Recognition of the sulfurtransferase subunit TusD by a nanobody

TusD is a subunit of a sulfurtransferase complex of Gammaproteobacteria, part of the relay that supplies sulfur for tRNA modification. The binder was a nanobody of 122 residues.

Target sequence: MRFALLVTAAPDQEAAFLAWRFADAALAEGHEIVRVFFAGAGVAHGNLLSTPPRDETPLTARWQRLQEEHDIELVVCVAAALRRGVVDDLNARSWELPAANLAVGFLISGLGQLAEAQLEADRLVTFPG

Starting nanobody: QVQLVETGGGLVQAGGSLRLSCAASGNLDGLLFQGWYRQAPGKQRELVAAINADGNTVYADSVQGRFTISRDNAKNAVYLQMNSLTPEDTAVYFCNALLQGDPGYGELTSYWGQGTQVTVSS

The predicted pose of the binder on its target:
């Protein structure tokens, strides 16, 4: 089965960890995660500067591992990202910002990626904060 | 429960124009976007254009510059203006709405219209 996920929970919220666990479990069962969308507070997953307490593996790093192992697409919503200070090199230049902080393996994109997910996925599952 | 009804399809000569309309009824709370998709004979359904609640739009590369999606909030309607049509635009066009339902854990809900045929003759 092919899943797409919408994650609006922030990385420190329970639903964000459940989203990662859902994806990890689905992949272990032989399902596919086509795309994961991070919107609202969830865009913080794409911030390379996200640093939880030292005894925890950051959710950003957990998602990066899944992206590398399973070729899943990790998308951060452009409007929410800009509002919350998550930027790639293109947006940093376009808005004349001093730096970019998007974690490797994440893409900043918008409406088109969510609209395409309806055709590619069998199920669209949401994890709100 | 959302119902979507497309109108405006038909037969047109290449270079011509059509305007598709999609009337939505029911509760649109939680709307993420509305869009137009199309399916040509023997092909998979593809995105044509989408518009979100803020008015941001996206277009497939094949229609960029020729098609315009718009939304009339007062009429609960979404339109697709199709200009400079070619025979490769021949397809059934479907209206779509994607909604986030209840705020808890769950699935997104996708609503589709019945489709309207657009045929572009050479």
């Amino acid at each position: 089965m092919r899943f797409a996920l919408l994650v609006t929970a922030a990385p420190d919220q329970e639903a964000a960890f459940l989203a990662w666990r859902f994806a990890d479990a689905a992949l272990a069962e032989g399902h596919e995660i086509v795309r994961v969308f991070f919107a609202g507070a969830g865009v913080a997953h794409g911030n390379l500067l996200s640093t939880p307490p030292r005894d925890e593996t950051p959710l950003t790093a957990r998602w990066q591992r899944l992206q590398e192992e399973h070729d899943i697409e990790l998308v951060v919503c452009v409007a929410a990202a800009l509002r919350r200070g998550v930027v790639d090199d293109l947006n940093a230049r376009s808005w004349e910002l001093p730096a970019a902080n998007l974690a490797v393996g994440f893409l900043i994109s918008g409406l088109g990626q969510l609209a395409e997910a309806q055709l590619e996925a069998d199920r669209l599952v949401t994890f709100p904060g | 429960q959302v119902q979507l009804v497309e109108t405006g399809g038909g037969l047109v000569q290449a270079g011509g124009s059509l305007r598709l309309s999609c009337a939505a009824s029911g509760n649109l709370d939680g709307l993420l976007f509305q869009g137009w998709y199309r399916q040509a004979p023997g092909k998979q359904r593809e995105l044509v254009a989408a518009i979100n609640a803020d008015g941001n739009t996206v277009y497939a590369d094949s229609v960029q510059g020729r098609f315009t999606i718009s939304r009339d909030n007062a009429k609960n309607a979404v339109y697709l203006q199709m200009n400079s049509l070619t025979p490769e635009d021949t397809a059934v066009y479907f209206c779509n709405a994607l909604l986030q339902g209840d705020p808890g854990y769950g699935e997104l809900t996708s609503y589709w219209g019945q489709g309207t045929q657009v045929t572009v003759s050479s």

Residues are numbered sequentially along each chain, not by an antibody convention. The site on TusD comprised a helix running from Leu111 to Leu119, a strand from Arg123 to Phe127, the adjoining Pro128, and Leu6 on another strand. In the starting model, the nanobody's framework and all three CDR loops met the helix, while CDR3 also ran alongside the Arg123–Phe127 strand. All structures and all shifts in binding described here were computed, and none was checked by experiment. Each step was compared with the parent sequence, the best design up to that point.

The first step combined A50T, L98G and S110R, and predicted binding was greatly reduced. In the parent, Ala50 of CDR2 had rested on the target's Leu111, Leu98 of CDR3 on Leu114, Gln118 and Leu124, and Ser110 had hydrogen-bonded to Gln118. The variant could not be placed reliably on TusD. Removing a nonpolar side chain and crowding a small polar site were both plausible causes, but their effects could not be separated.

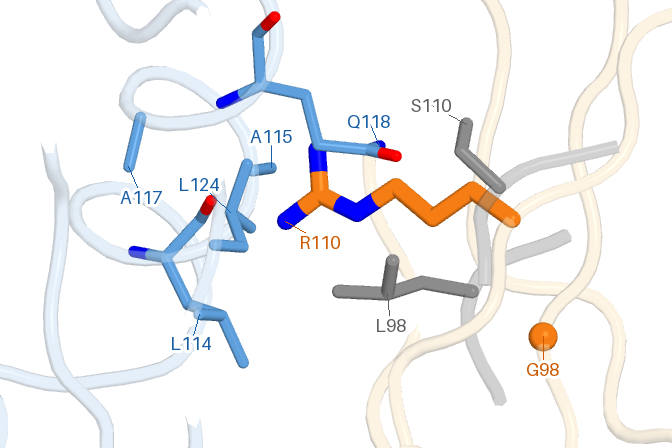
S110R and L98G, laid onto the parent's pose near Leu114, Gln118 and Leu124, with old side chains gray, new ones orange and target residues blue. Only one of the repeated predictions is pictured each time, with dashes for its possible hydrogen bonds; some don't hold up in repeat predictions, and the text doesn't count them.

With Y105W in CDR3, predicted binding was essentially unchanged, and the parent was kept. Tyr105 had lain against the target's Phe127, whereas the tryptophan found no lasting partner. That aromatic contact therefore seemed to contribute little.

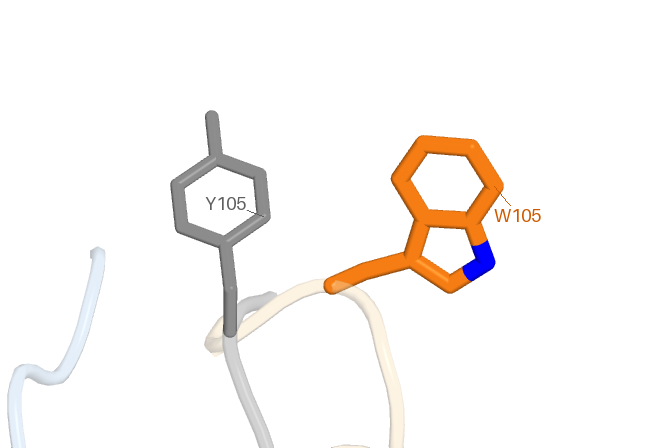
Y105W, with the parent laid onto the new pose and no target residue near enough to be drawn.

The CDR3 changes Y105L, G106A and L108F together were far inferior by the score. Leu105 lost the contact with the target's Phe127, but Ala106 retained the backbone hydrogen bond to Thr126. Phe108, like the leucine before it, touched Leu6, Leu124 and Thr126 and bonded through its backbone to Leu124. Since losing the Phe127 contact had just proved harmless, a poor fit of the bulkier ring at 108 was a possible, though untested, explanation.

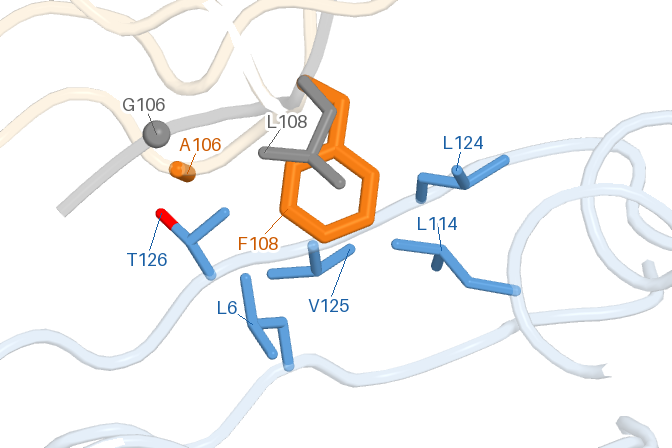
L108F and G106A beside the target's Leu6, Leu114, Leu124 and Thr126.

Pairing F33K with E107L made predicted binding much weaker, and no dependable model of the complex emerged. Phe33 of CDR1 had covered Leu111, Leu114, Ala115 and Gln118 on the target helix, and Glu107 of CDR3 had formed a salt bridge with Arg123. The step put a charge on a largely nonpolar patch and removed a complementary charge elsewhere, and either could have been costly.

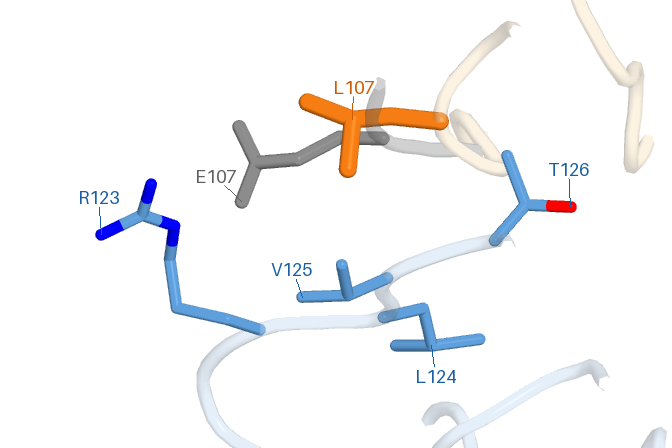
E107L, laid onto the parent's pose beside the target strand from Arg123 to Thr126.

The single change L108I reduced predicted binding. Isoleucine kept the same partners on the target, Leu6, Leu124 and Thr126, along with the backbone bond to Leu124, and the nanobody's Leu32 even gained contact with Leu6. The partners alone did not explain the loss. Isoleucine branches closer to the backbone than leucine, which suggested that this position was sensitive to shape as well as hydrophobicity.

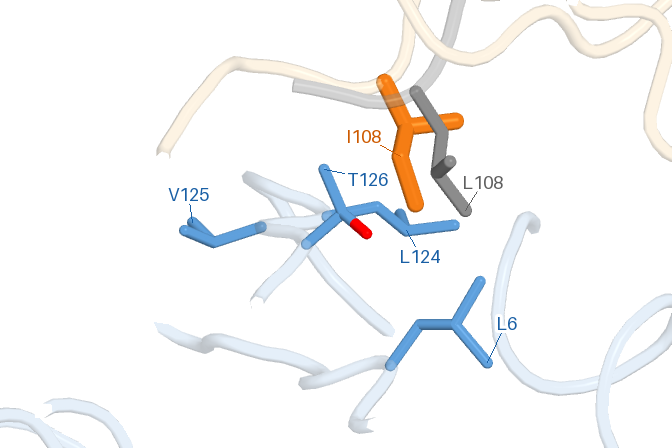
L108I among the target's Leu6, Leu124, Val125 and Thr126.

The next step, F33K with P103I and G106V, was far inferior by the score and left the binding pose uncertain. In the parent, Pro103 had made no persistent contact, Gly106 had bonded to the backbone of the target's Thr126, and Phe33 had covered the helix. Both variants carrying Lys33 had now behaved alike, consistent with a penalty for burying charge there, although neither isolated it.

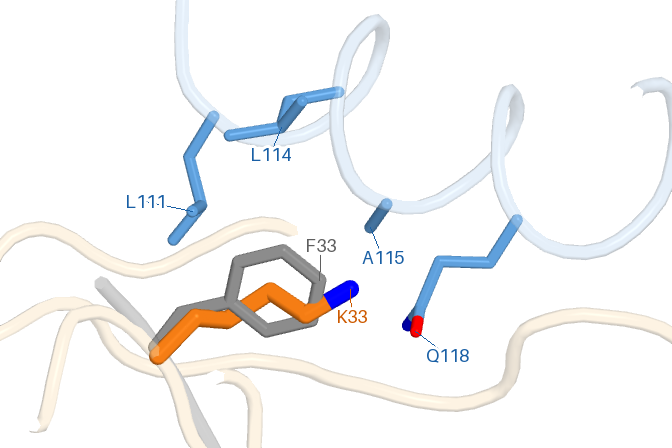
F33K, laid onto the parent's pose against the target's Leu111, Leu114, Ala115 and Gln118.

After D54E, G104R and Y105S, predicted binding was about the same, and the parent stood. Glu54 in CDR2 brushed the target's Arg83, where the aspartate had had no regular partner. Arg104 gave up the glycine's faint contacts with Thr126 and Pro128, and Ser105 no longer reached Phe127. These positions appeared to lie at the tolerant margin of the interface.

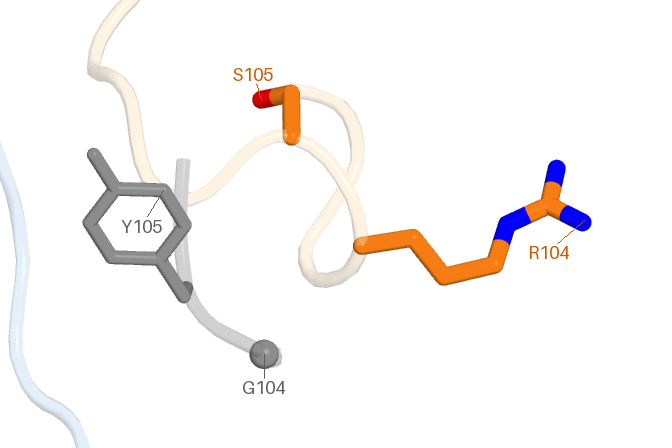
Y105S and G104R, with the parent laid onto the new pose and no target residue close enough to be shown.

With L32I and Q100R, predicted binding was improved, and this variant became the parent sequence. Leu32 in CDR1 had only grazed the target's Leu6, but isoleucine settled against it. In CDR3, Arg100 lay on Thr126 and Pro128, which glutamine had scarcely reached; the long aliphatic stem of arginine can serve as a packing surface. Leu98 lost its contact with Leu114. The firmer peripheral packing probably outweighed that loss, though neither change could be credited alone.

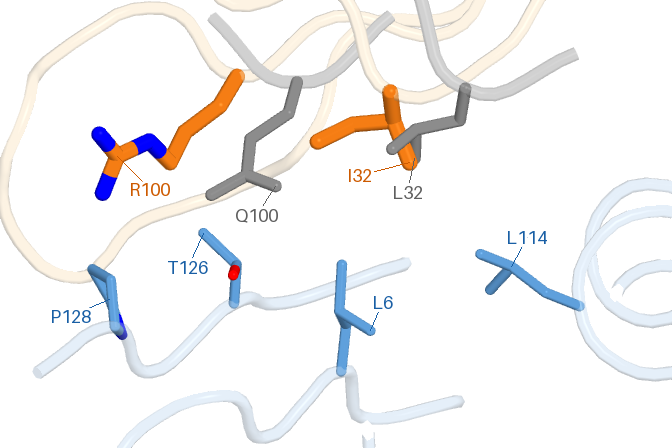
Q100R and L32I with the target's Leu6, Leu114, Thr126 and Pro128.

G106L left predicted binding much as it was and was not retained. The hydrogen bond to the target's Thr126 survived, as expected of a bond made by the main chain. Meanwhile Arg100 lost its contact with Thr126, and Tyr105 its contact with Phe127. There was evidently room for a side chain at 106, but no net benefit in this setting.

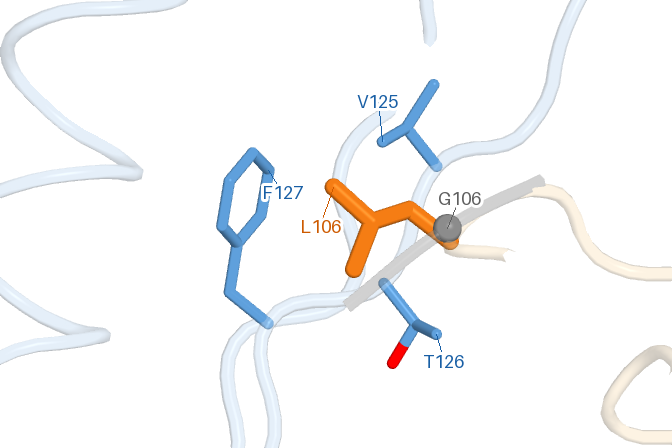
G106L alongside the target's Val125, Thr126 and Phe127.

For P103T with L108F, predicted binding was much weaker. Thr103 lost the proline's light touch on the target's Pro128. Phe108 kept the leucine's contacts and added Leu114, while Tyr105 reached the target's Ala15. The added contacts did not account for the result. As both variants containing Phe108 had fared badly, the ring was probably too large for the site, although it was never tested alone.

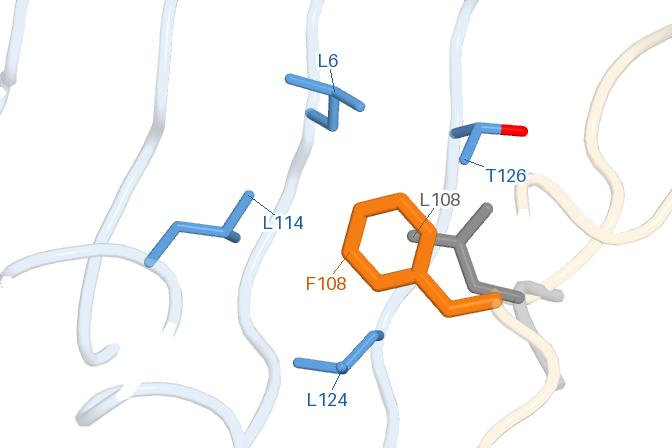
L108F within reach of the target's Leu6, Leu114, Leu124 and Thr126.

The combination of F33I, L98M and G104P was inferior by the score. Ile33 met the same target residues as the parent's phenylalanine, Leu111, Leu114 and Ala115, and Met98 added Gln118 to the existing contact with Leu124. Pro104 brushed Pro128 but no longer Thr126, and the nanobody's Ala50 parted from Leu111. These small shifts did not identify the change responsible.

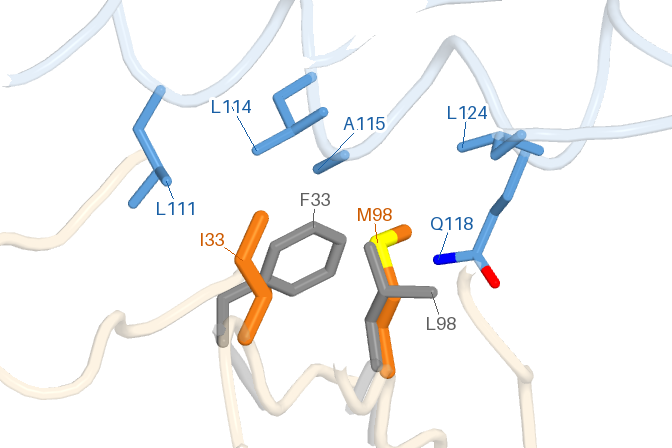
F33I and L98M facing the target's Leu111, Leu114, Ala115, Gln118 and Leu124.

F33L on its own gave stronger predicted binding and was carried forward. Leucine covered the target's Leu111, Leu114 and Ala115 just as phenylalanine had, although Ala50 again lost contact with Leu111. The patch thus did not need an aromatic ring, and a smaller aliphatic side chain may have fitted the helix more comfortably. Isoleucine had been tried only alongside other changes, so the two isomers could not be compared directly.

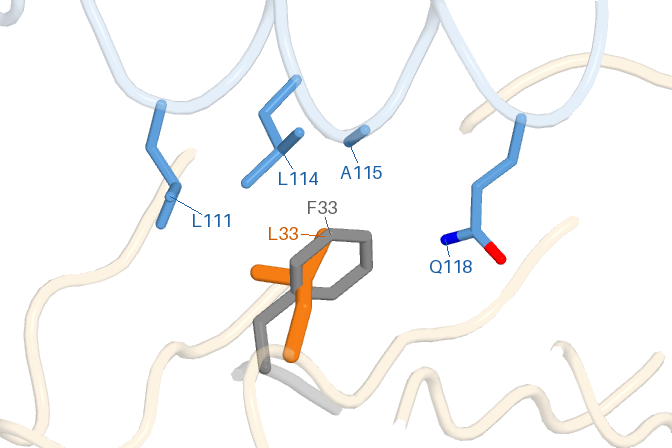
F33L against the target's Leu111, Leu114, Ala115 and Gln118.

When Y105S and G106L were made together, predicted binding was effectively unchanged, and neither was adopted. In this parent, Tyr105 had touched the target's Leu18 and Phe127, and serine touched neither. Leu106 took over the contact with Phe127 while keeping the backbone bond to Thr126. One nonpolar contact appeared to have been traded for another of similar value.

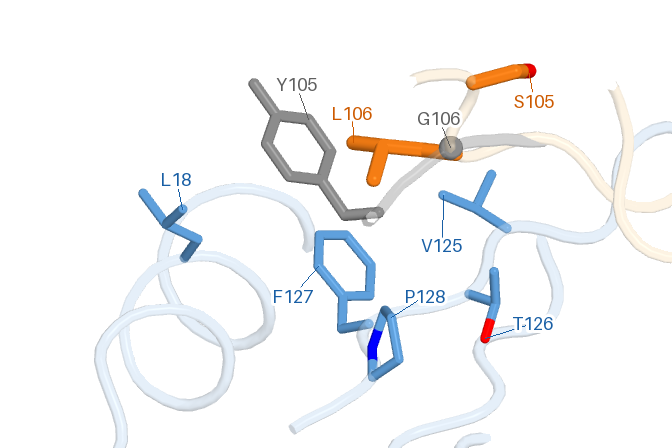
G106L and Y105S near the target's Leu18, Thr126, Phe127 and Pro128.

A step comprising N56S, V58I and R100I reduced predicted binding. In CDR2, Ser56 lost the asparagine's marginal contact with the target's Leu111, and Ile58 kept Leu111 but lost Gly112. Ile100 still lay on Thr126, and Leu98 regained Leu114. Valine may have suited the close approach to the helix at Gly112 better, but the loss of Arg100 could equally have mattered.

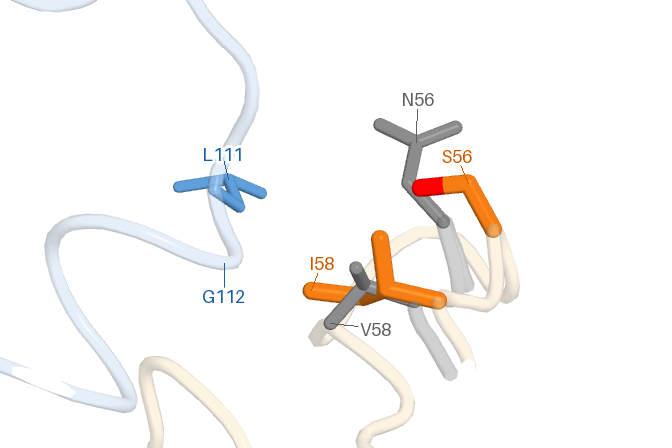
V58I and N56S beside the target's Leu111 and Gly112.

L98Y was far inferior by the score. Tyrosine touched the target's Gln118 and Leu124, as leucine had, but the nanobody's Leu108 lost its contact with Leu6. Position 98 sat between the target's helix and strand, where a large, rigid ring probably disturbed the neighboring packing. The earlier glycine and methionine variants, though confounded by other changes, were also consistent with a preference for leucine.

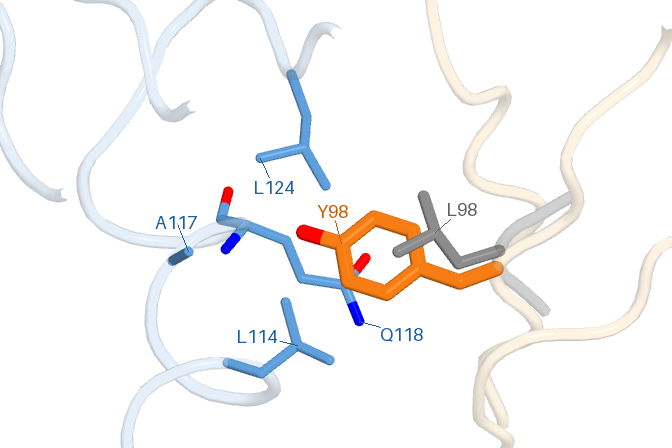
L98Y amid the target's Leu114, Ala117, Gln118 and Leu124.

With G101P, Y105S and G106L, predicted binding was improved, and the variant became the parent sequence. Ser105 again gave up the target's Leu18 and Phe127, and Leu106 rested on Phe127 while bonding to Thr126. Glu107 lost some packing against Arg123 but kept its salt bridge. Neither glycine nor proline at 101 held a contact with TusD. Because the other two changes had been neutral on the same parent, the proline made the difference in this background, perhaps by stiffening CDR3 in a shape suited to binding.

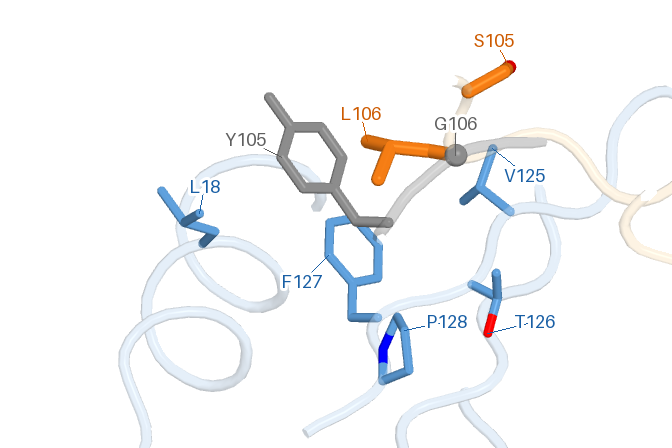
G106L and Y105S with the target's Leu18, Val125, Thr126, Phe127 and Pro128.

Predicted binding was weaker after N96G. Asn96, at the base of CDR3, had hydrogen-bonded to the target's Gln118, and glycine had no side chain with which to do so. New contacts appeared: Ala97 bonded to Gln118 through its backbone, Leu47 reached Gly112 and Leu98 reached Leu114. They apparently did not compensate for the lost amide or for the flexibility that glycine introduces.

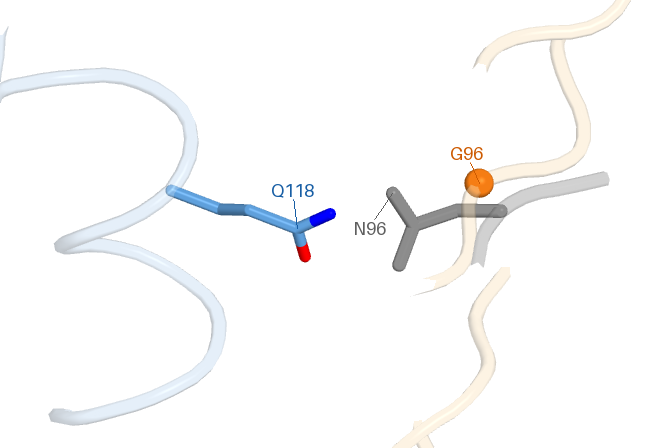
N96G opposite the target's Gln118.

The changes I32W, N56L and L106M were together inferior by the score, and the parent was kept. Trp32 added the target's Thr8 to the contact with Leu6, and Leu56 grazed Leu111 as asparagine had. Met106 added Val125 while retaining Phe127 and the backbone bond, and Leu98 again reached Leu114. The contacts offered no clear cause, but a broader footprint had again failed to improve the prediction.

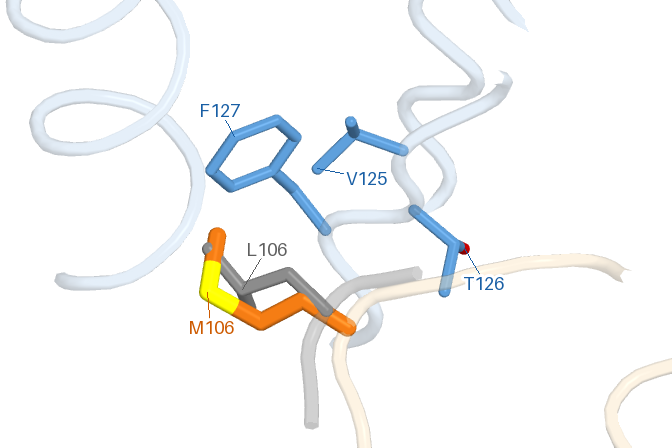
L106M along the target's Val125, Thr126 and Phe127.

The best design overall carried L32I, F33L, Q100R, G101P, Y105S and G106L. It was far superior to the starting nanobody by the score, and its interface was modelled with confidence.

Final nanobody: QVQLVETGGGLVQAGGSLRLSCAASGNLDGLILQGWYRQAPGKQRELVAAINADGNTVYADSVQGRFTISRDNAKNAVYLQMNSLTPEDTAVYFCNALLRPDPGSLELTSYWGQGTQVTVSS

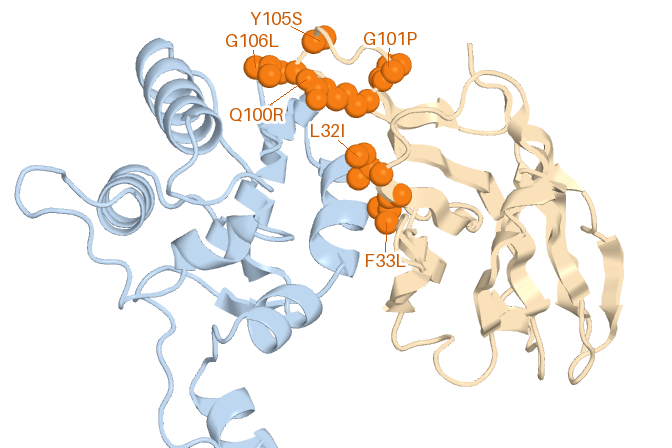
The final complex, with TusD in pale blue, the nanobody in pale orange and the side chains that differ from the start as orange spheres.

Taken together, the predictions favored a binder that covered the TusD helix and strand with medium-sized aliphatic side chains. Leucine was preferred at 33, against the target's Leu111, Leu114 and Ala115; at 98, against Gln118 and Leu124; and at 108, against Leu6, Leu124 and Thr126. The favored design also placed Val58 on Leu111 and Gly112, Ile32 on Leu6 and Arg100 on Thr126. Framework residues Tyr37, Arg45, Leu47 and Trp112 completed the cover of the helix in the model, but were never varied.

The favored polar arrangement surrounded the target's Gln118 with hydrogen bonds from Tyr37, Asn96 and Ser110, of which only Asn96 was tested alone. It also set Glu107 opposite Arg123 and paired the backbone at 106 and 108 with the target strand. Proline at 101 was favored in the company of Ser105 and Leu106, while position 105 itself tolerated both large and small residues. The predictions argued against tyrosine at 98, isoleucine at 108 and glycine at 96 and, less directly, against lysine at 33 and phenylalanine at 108. They rewarded side chains that fitted the site more than side chains that merely touched more of it.